Client: The target is a glutaredoxin domain-containing protein, with this sequence: MVEIYGFHEAVFKCVPCINAKRLAKMKGLEYQFNSVAVSMGPNGPVFDEGVIKELLERLGRESKDGLSMPQIFMDGEYVGGFDQFKEKVNGHYRR

The starting minibinder is: MSAAAIRRIIRRDKRAYPIYRRMRPIVRRKVRETRRLVRRLRRAGGDKPALYRAEDLLTDLILLYLEVLDNISDIEKRVPAMKAALARVLA

In silico complex, binder last:
């Protein structure tokens, strides 16, 4: 189970968020996408406070400042962003 | 949304569309070529660094191809919608 936190396309186009979903699908991995924002407002994204709070607790962070998207977990374990996810699912380290 | 904003979107899309249409077959060809390279390296079995580089490239190319397809599809939907919106604003 891959858990992806990022921006839904309806909020704005987050290419690495889209690519994370695509890569999971290409590898036959079940995934859940959790949008950290509900819409785009005049001062930037309108964040989903519940999703953000959940993410920050899982990362052990107090603030979303400087946090890039996406943030990805596999089977409950933190993987990192898109590049770390790609490296993990390609399996190069184990082989 | 103002008529000027709608016109900017239409102009941007009309400029980008032929670029994506030209990219589509080029990227598709690179995907096919890289897929063949990966198959050859897997069968040969002896050059793991080359195999890993080819697999990483193949992943990136497939993602790029899908992005190109999405942009083409998005423009094909958005331009008619924006033209209709412009007509409503100008009426």
């Amino acid at each position: 189970m891959v858990e992806i936190y990022g921006f839904h396309e309806a909020v704005f186009k987050c290419v690495p968020c889209i690519n994370a979903k695509r890569l999971a699908k290409m590898k036959g991995l079940e995934y859940q996408f959790n949008s950290v924002a509900v819409s785009m407002g005049p001062n930037g994204p309108v964040f989903d406070e519940g999703v953000i709070k959940e993410l920050l607790e899982r990362l052990g962070r107090e603030s979303k400042d400087g946090l890039s998207m996406p943030q990805i977990f596999m089977d409950g374990e933190y993987v990192g962003g898109f590049d770390q996810f790609k490296e993990k699912v390609n399996g190069h380290y184990r082989r | 949304m103002s008529a000027a904003a709608i016109r900017r979107i239409i102009r941007r899309d009309k400029r980008a569309y032929p670029i994506y249409r030209r990219m589509r077959p080029i990227v598709r060809r690179k995907v096919r070529e890289t897929r063949r390279l990966v198959r050859r390296l897997r069968r040969a079995g002896g050059d793991k660094p080359a195999l890993y580089r080819a697999e990483d490239l193949l992943t990136d190319l497939i993602l790029l191809y899908l992005e190109v397809l999405d942009n083409i599809s998005d423009i094909e939907k958005r331009v008619p919608a924006m033209k209709a919106a412009l007509a409503r604003v100008l009426a």

Consultant: Every structure and outcome here is computed, and none is measured in an assay.

Client: Binder Leu63, in helix 2, rests against the target's Asn19, Arg22 and Phe82. What would you expect from L63V?

Consultant: Expect much weaker binding. The mutant cannot be placed reliably on the target. Valine is shorter and less suited to a helix, so it probably fills this spot poorly.

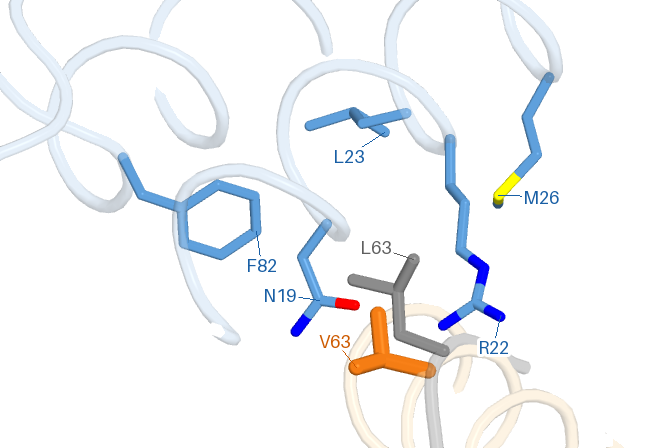
L63V laid onto the earlier pose near target Asn19, Arg22 and Phe82, with the old side chain gray, the new one orange and target residues blue. Only one of the repeated predictions is pictured each time, with dashes for its possible hydrogen bonds; the text counts only contacts that most of the models share.

Client: Binder Tyr52 lies against target His92 and Arg95. Give me a call on Y52T: keep, cut, or indifferent?

Consultant: Cut; predicted binding worsens. Threonine only grazes His92, and binder Glu55 loses its hydrogen bond to that residue. The large ring seems to supply reach that threonine lacks.

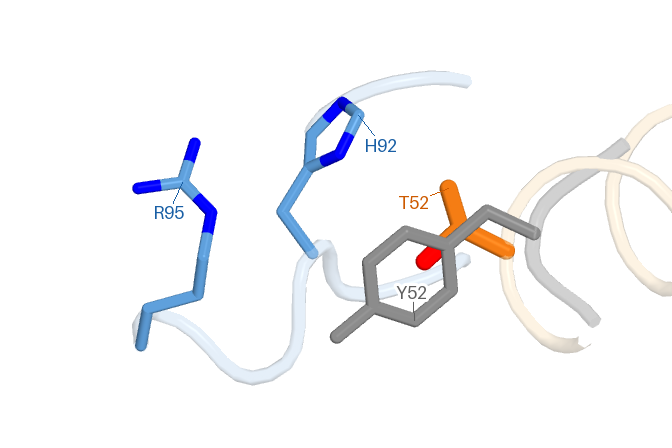
Y52T beside target His92 and Arg95.

Client: Back at binder Leu63, next to target Asn19, Arg22 and Phe82, what consequence does L63M have?

Consultant: Predicted binding becomes far weaker, with no trustworthy arrangement of the complex. Methionine is also hydrophobic, so this pose may depend on leucine's branched shape.

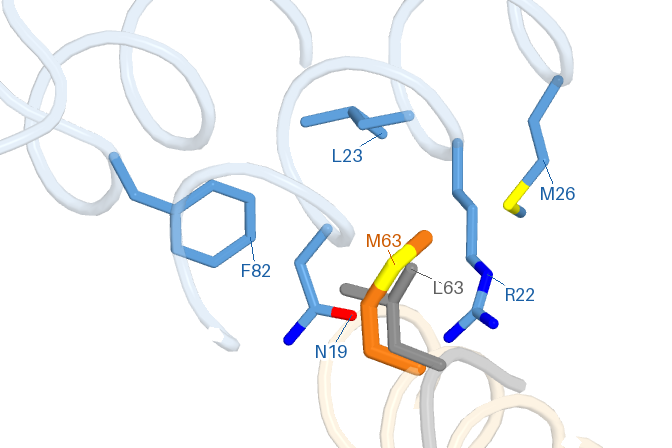
L63M with target Asn19, Arg22 and Phe82.

Client: And what would you expect from L63H, at that same leucine?

Consultant: Expect roughly unchanged binding. However, the binder sits differently, with His63 just brushing target Arg22. The new pose may compensate for the lost packing. The start remains the running best.

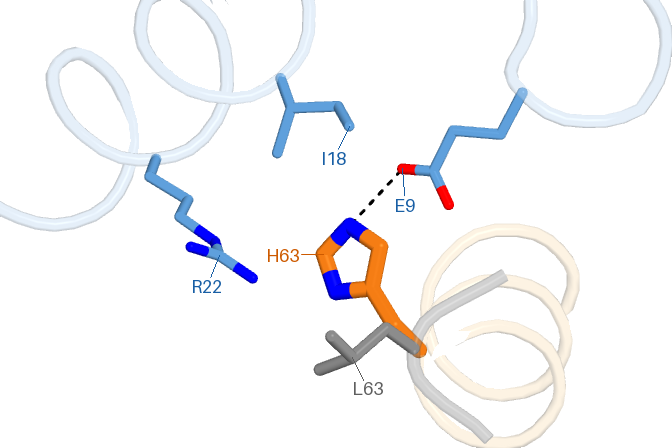
L63H with the old binder laid onto the new pose, near target Glu9, Ile18 and Arg22.

Client: Binder Glu55 hydrogen-bonds to target His92, Leu66 meets target Arg22 through packing and a backbone hydrogen bond, and Glu67 skims target Val15 and Arg22. Keep or cut E55Y/L66D/E67L?

Consultant: Cut; modelled binding worsens. Tyr55 only grazes target Asn90, Asp66 still lies against Arg22, and Leu67 has no lasting partner. Binder Tyr52 also comes off His92. Losing those hydrogen bonds may matter, but no single change can be blamed.

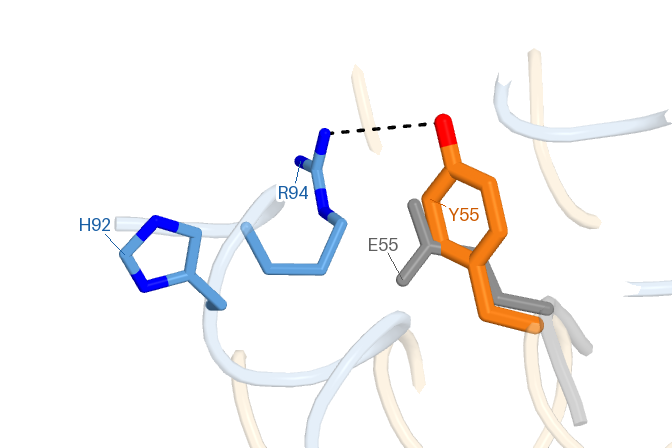
E55Y with target His92 and Arg94.

Client: Binder Asp56 lightly contacts target Lys86, Asn90 and His92, Ile62 rests on target Met26, and Glu67 skims target Val15 and Arg22. What does D56L/I62L/E67V do?

Consultant: Predicted binding becomes weaker. Leu56 settles against Lys86 and Asn90, Leu62 retains Met26, and Val67 brushes target Val15, Asn19 and Arg22. Binder Asp74 gains a salt bridge to target Lys13, while binder Glu55 loses its bond to His92. Removing two acids near a positively charged surface may outweigh the gains.

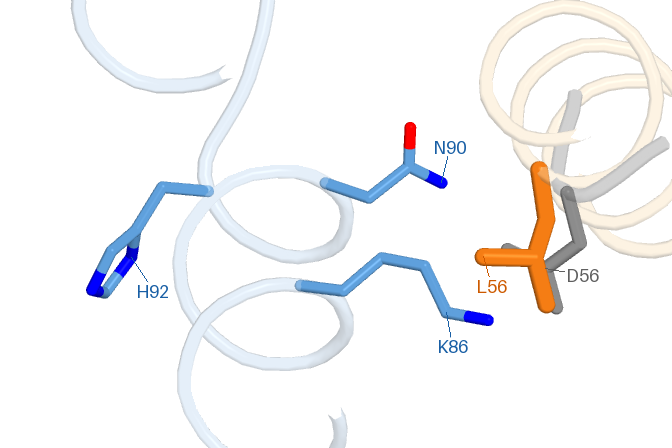
D56L among target Lys86, Asn90 and His92.

Client: Binder Tyr52 leans on target His92 and Arg95, Glu67 skims target Val15 and Arg22, and Asn71 hydrogen-bonds to target Lys13. What would you expect from Y52H/E67N/N71D?

Consultant: Expect much weaker binding. No dependable pose emerges, so contacts cannot separate the changes. Losing the tyrosine may contribute, given Y52T.

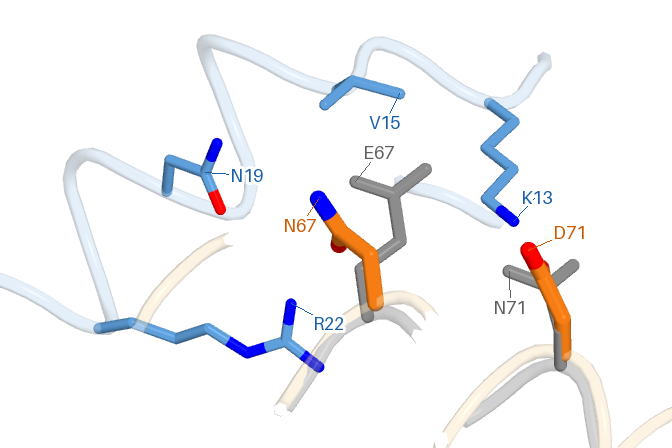
E67N/N71D laid onto the earlier pose, near target Lys13, Val15, Asn19 and Arg22.

Client: Binder Asp60 forms a salt bridge with target Lys86. Your call on D60N?

Consultant: Cut; predicted binding worsens, and the binder's placement becomes uncertain. Asparagine is similar in size but neutral, which suggests that the charge matters.

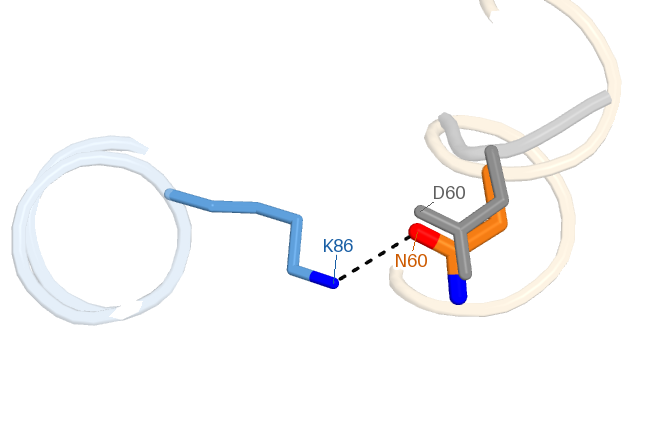
D60N beside target Lys86.

Client: We are still on the starting design, where binder Leu66 has packing and a backbone hydrogen bond with target Arg22. What consequence does L66E have?

Consultant: Predicted binding becomes stronger, making this mutant the running best. Glu66 stays against Arg22 without the backbone bond, and binder Asp74 gains a salt bridge to target Lys13. That bridge and the added negative charge may both help. Aspartate here belonged to a poorer mutant, but it is shorter and came with other changes.

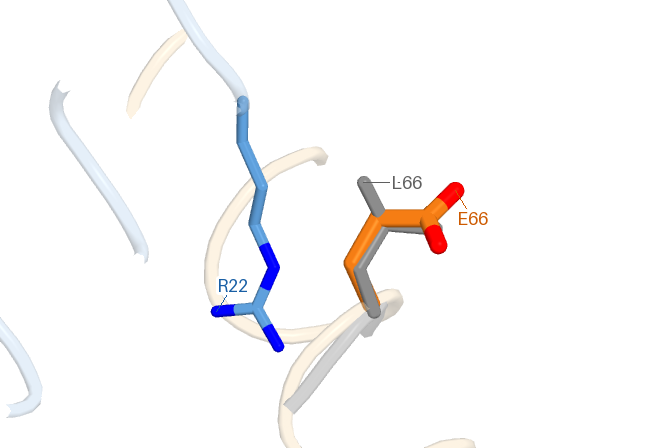
L66E beside target Arg22.

Client: With binder Asp74 now paired to target Lys13, what would you expect from D74N?

Consultant: Expect far weaker binding than the running best. The complex has no reliable pose, plausibly because a neutral amide cannot sustain the salt bridge.

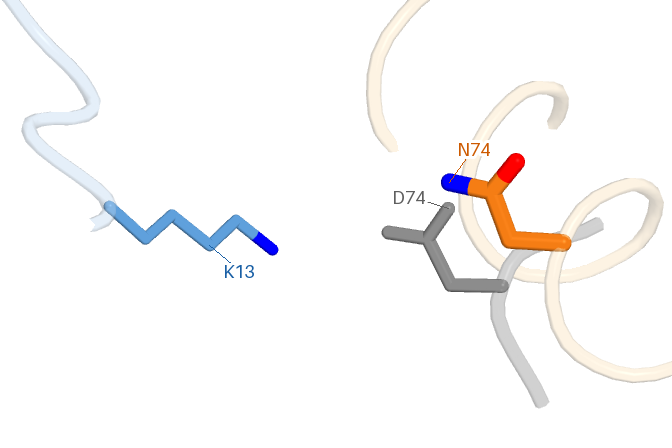
D74N beside target Lys13.

Client: Binder Thr59 rests on target Lys86, Glu66 lies against target Arg22, and Asn71 hydrogen-bonds to target Lys13. Keep, cut, or indifferent on T59Q/E66L/N71E?

Consultant: Keep; predicted binding improves, and this becomes the running best. Gln59 reaches target Leu23 and Met26 and hydrogen-bonds to target Lys27. Glu71 makes a salt bridge with Lys13, and the restored Leu66 lies against Arg22. Binder Asp56 loses a hydrogen bond to target Asn90, and binder Leu63 leaves target Phe82. The new contacts probably outweigh those losses, though the credit belongs to the set.

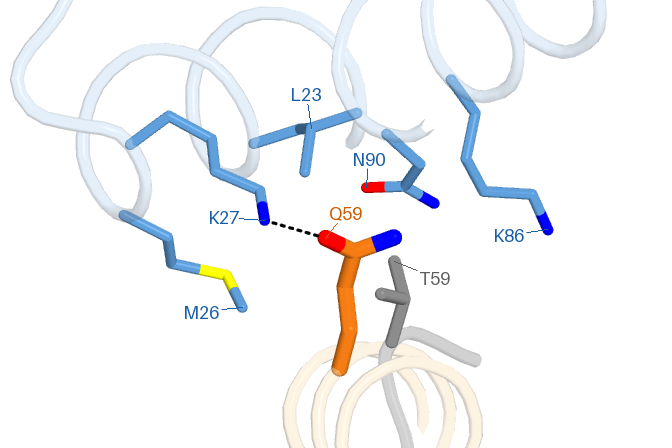
T59Q with target Leu23, Met26, Lys27, Lys86 and Asn90.

Client: Binder Pro49, in helix 2, has no persistent contact with the target. What does P49D do?

Consultant: Predicted binding becomes much weaker. Aspartate finds no steady partner either, so contacts don't explain it. The proline might help set the local backbone shape.

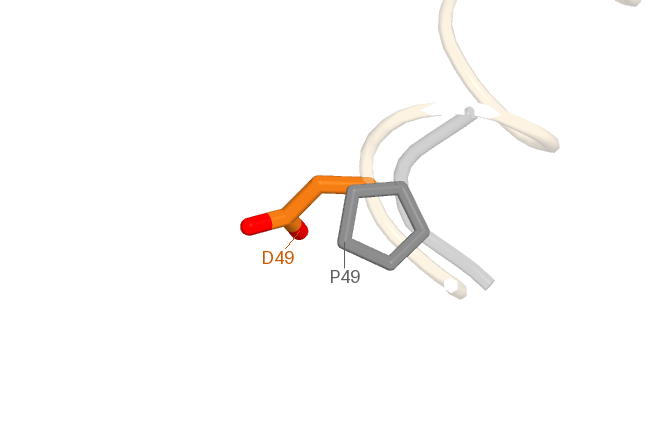
P49D, with no target residue close enough to draw.

Client: Binder Val31, in helix 1, also lacks a steady target contact. What would you expect from V31I?

Consultant: Expect weaker binding, likely. Isoleucine doesn't engage the target either. Any cause is presumably indirect, perhaps extra bulk disturbing the binder's own packing.

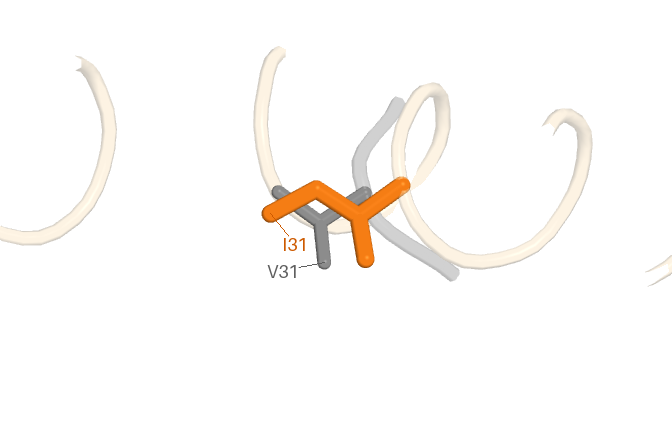
V31I, with no target residue in drawing range.

Client: Binder Glu67 only skims target Val15 and Arg22. Your call on E67N alone?

Consultant: Keep; modelled binding improves, giving a new running best. Asn67 hydrogen-bonds to target Asn19, so the shorter amide appears to trade loose contacts for a defined one. Its earlier showing in Y52H/E67N/N71D may reflect the accompanying changes or the different background.

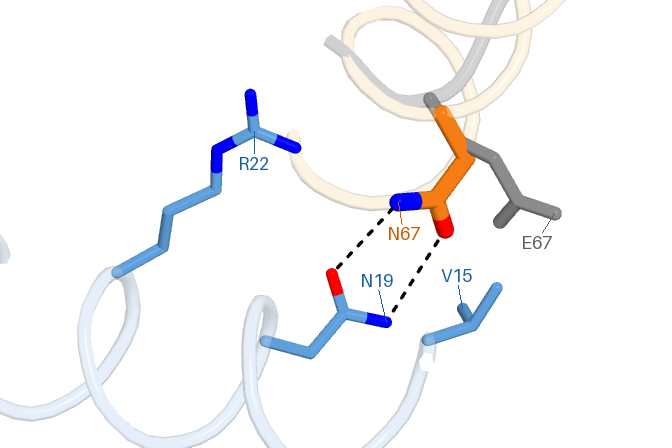
E67N with target Val15, Asn19 and Arg22.

Client: Binder Ile62 sits against target Met26. What consequence does I62Y have?

Consultant: Essentially none; predicted binding is unchanged, so isoleucine stays. Tyrosine also rests on Met26, and binder Tyr52 gains a backbone hydrogen bond to target Arg94 without evident benefit. Isoleucine may already supply enough hydrophobic surface.

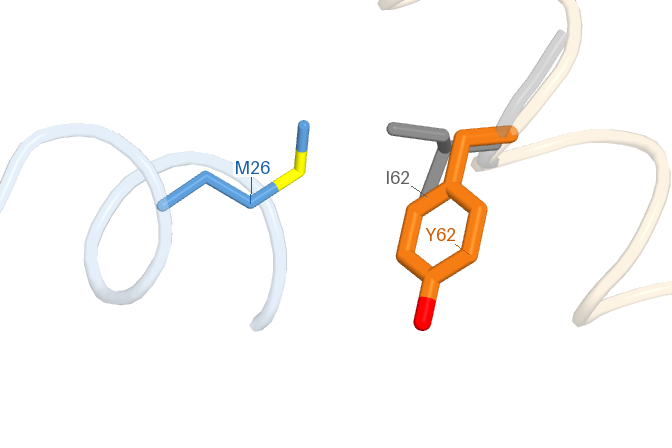
I62Y beside target Met26.

Client: Binder Met23, in helix 1, makes no lasting target contact. What would you expect from M23L?

Consultant: Expect about the same binding. Leucine also stays out of the interface and is probably a tolerable hydrophobic substitute. The change is not carried forward.

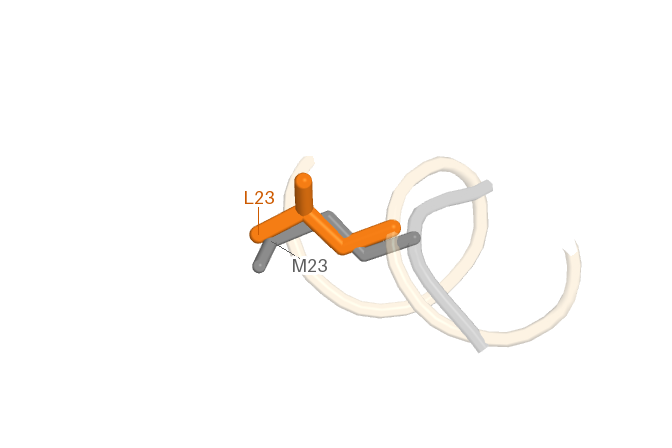
M23L, with no target residue near enough to show.

Client: Binder Tyr52 now lies against target Arg94 and Arg95 and hydrogen-bonds to the Arg94 backbone. Binder Val79 and Ala81 have no steady target partners. Keep or cut Y52N/V79I/A81R?

Consultant: Cut; predicted binding worsens sharply, and no credible pose remains. Losing the tyrosine is the likeliest cause, in line with Y52T, though the other changes could contribute.

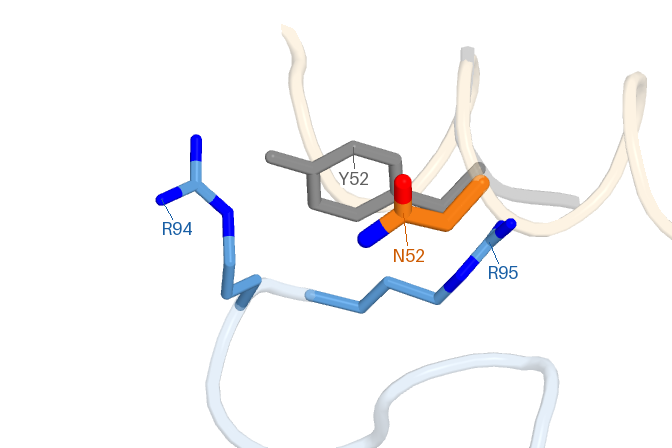
Y52N laid onto the earlier pose, near target Arg94 and Arg95.

Client: Returning to binder Ile62, against target Met26, what does I62W do?

Consultant: Predicted binding stays about level, so the running best stands. Tryptophan meets the same Met26, again suggesting that there is room for bulk but little reward.

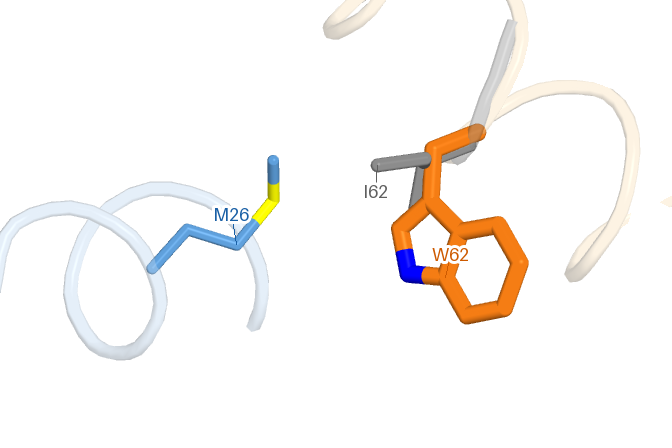
I62W beside target Met26.

Client: Which design is best overall?

Consultant: The one carrying T59Q/E67N/N71E, with binder position 66 back at leucine. It is predicted to bind far better than the start, with a confidently modelled interface. Its sequence is: MSAAAIRRIIRRDKRAYPIYRRMRPIVRRKVRETRRLVRRLRRAGGDKPALYRAEDLLQDLILLYLNVLDEISDIEKRVPAMKAALARVLA

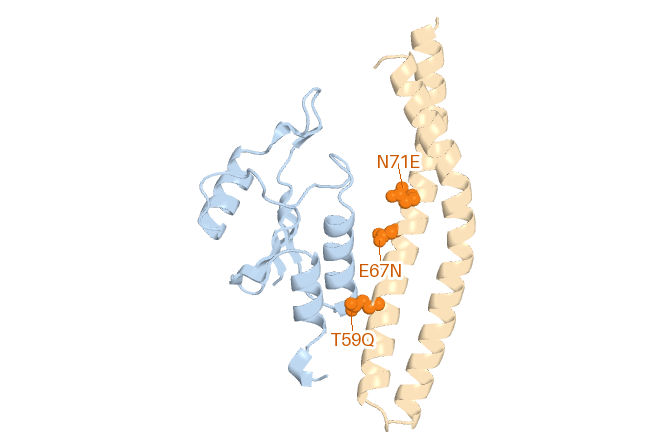
The whole final complex, with the target pale blue, the binder pale orange and the side chains that differ from the start as orange spheres.

Client: What does this target want from a binder?

Consultant: The predictions favor one helix, here helix 2, presenting acids to the target's basic residues. Binder Asp56 pairs with target Arg95, Asp60 with target Lys86, Asp70 with target Arg22, and both Glu71 and Asp74 with target Lys13.

Between those charges, they favor hydrophobic packing: binder Leu63 against target Asn19, Arg22 and Met26, and isoleucine or a large aromatic at binder position 62 against Met26. Leucine and glutamate can each lie against Arg22 from binder position 66. Amides suit binder Gln59, which hydrogen-bonds to target Lys27 and Asn90, and binder Asn67, which bonds to target Asn19. Binder Tyr52 supplies a ring for the target's terminal Arg94 and Arg95.

On the binder, the predictions argue against neutralizing Asp60 or Asp74, shrinking Tyr52, or putting valine or methionine at position 63. They also disfavor P49D and V31I, so a position without target contacts is not automatically free to change.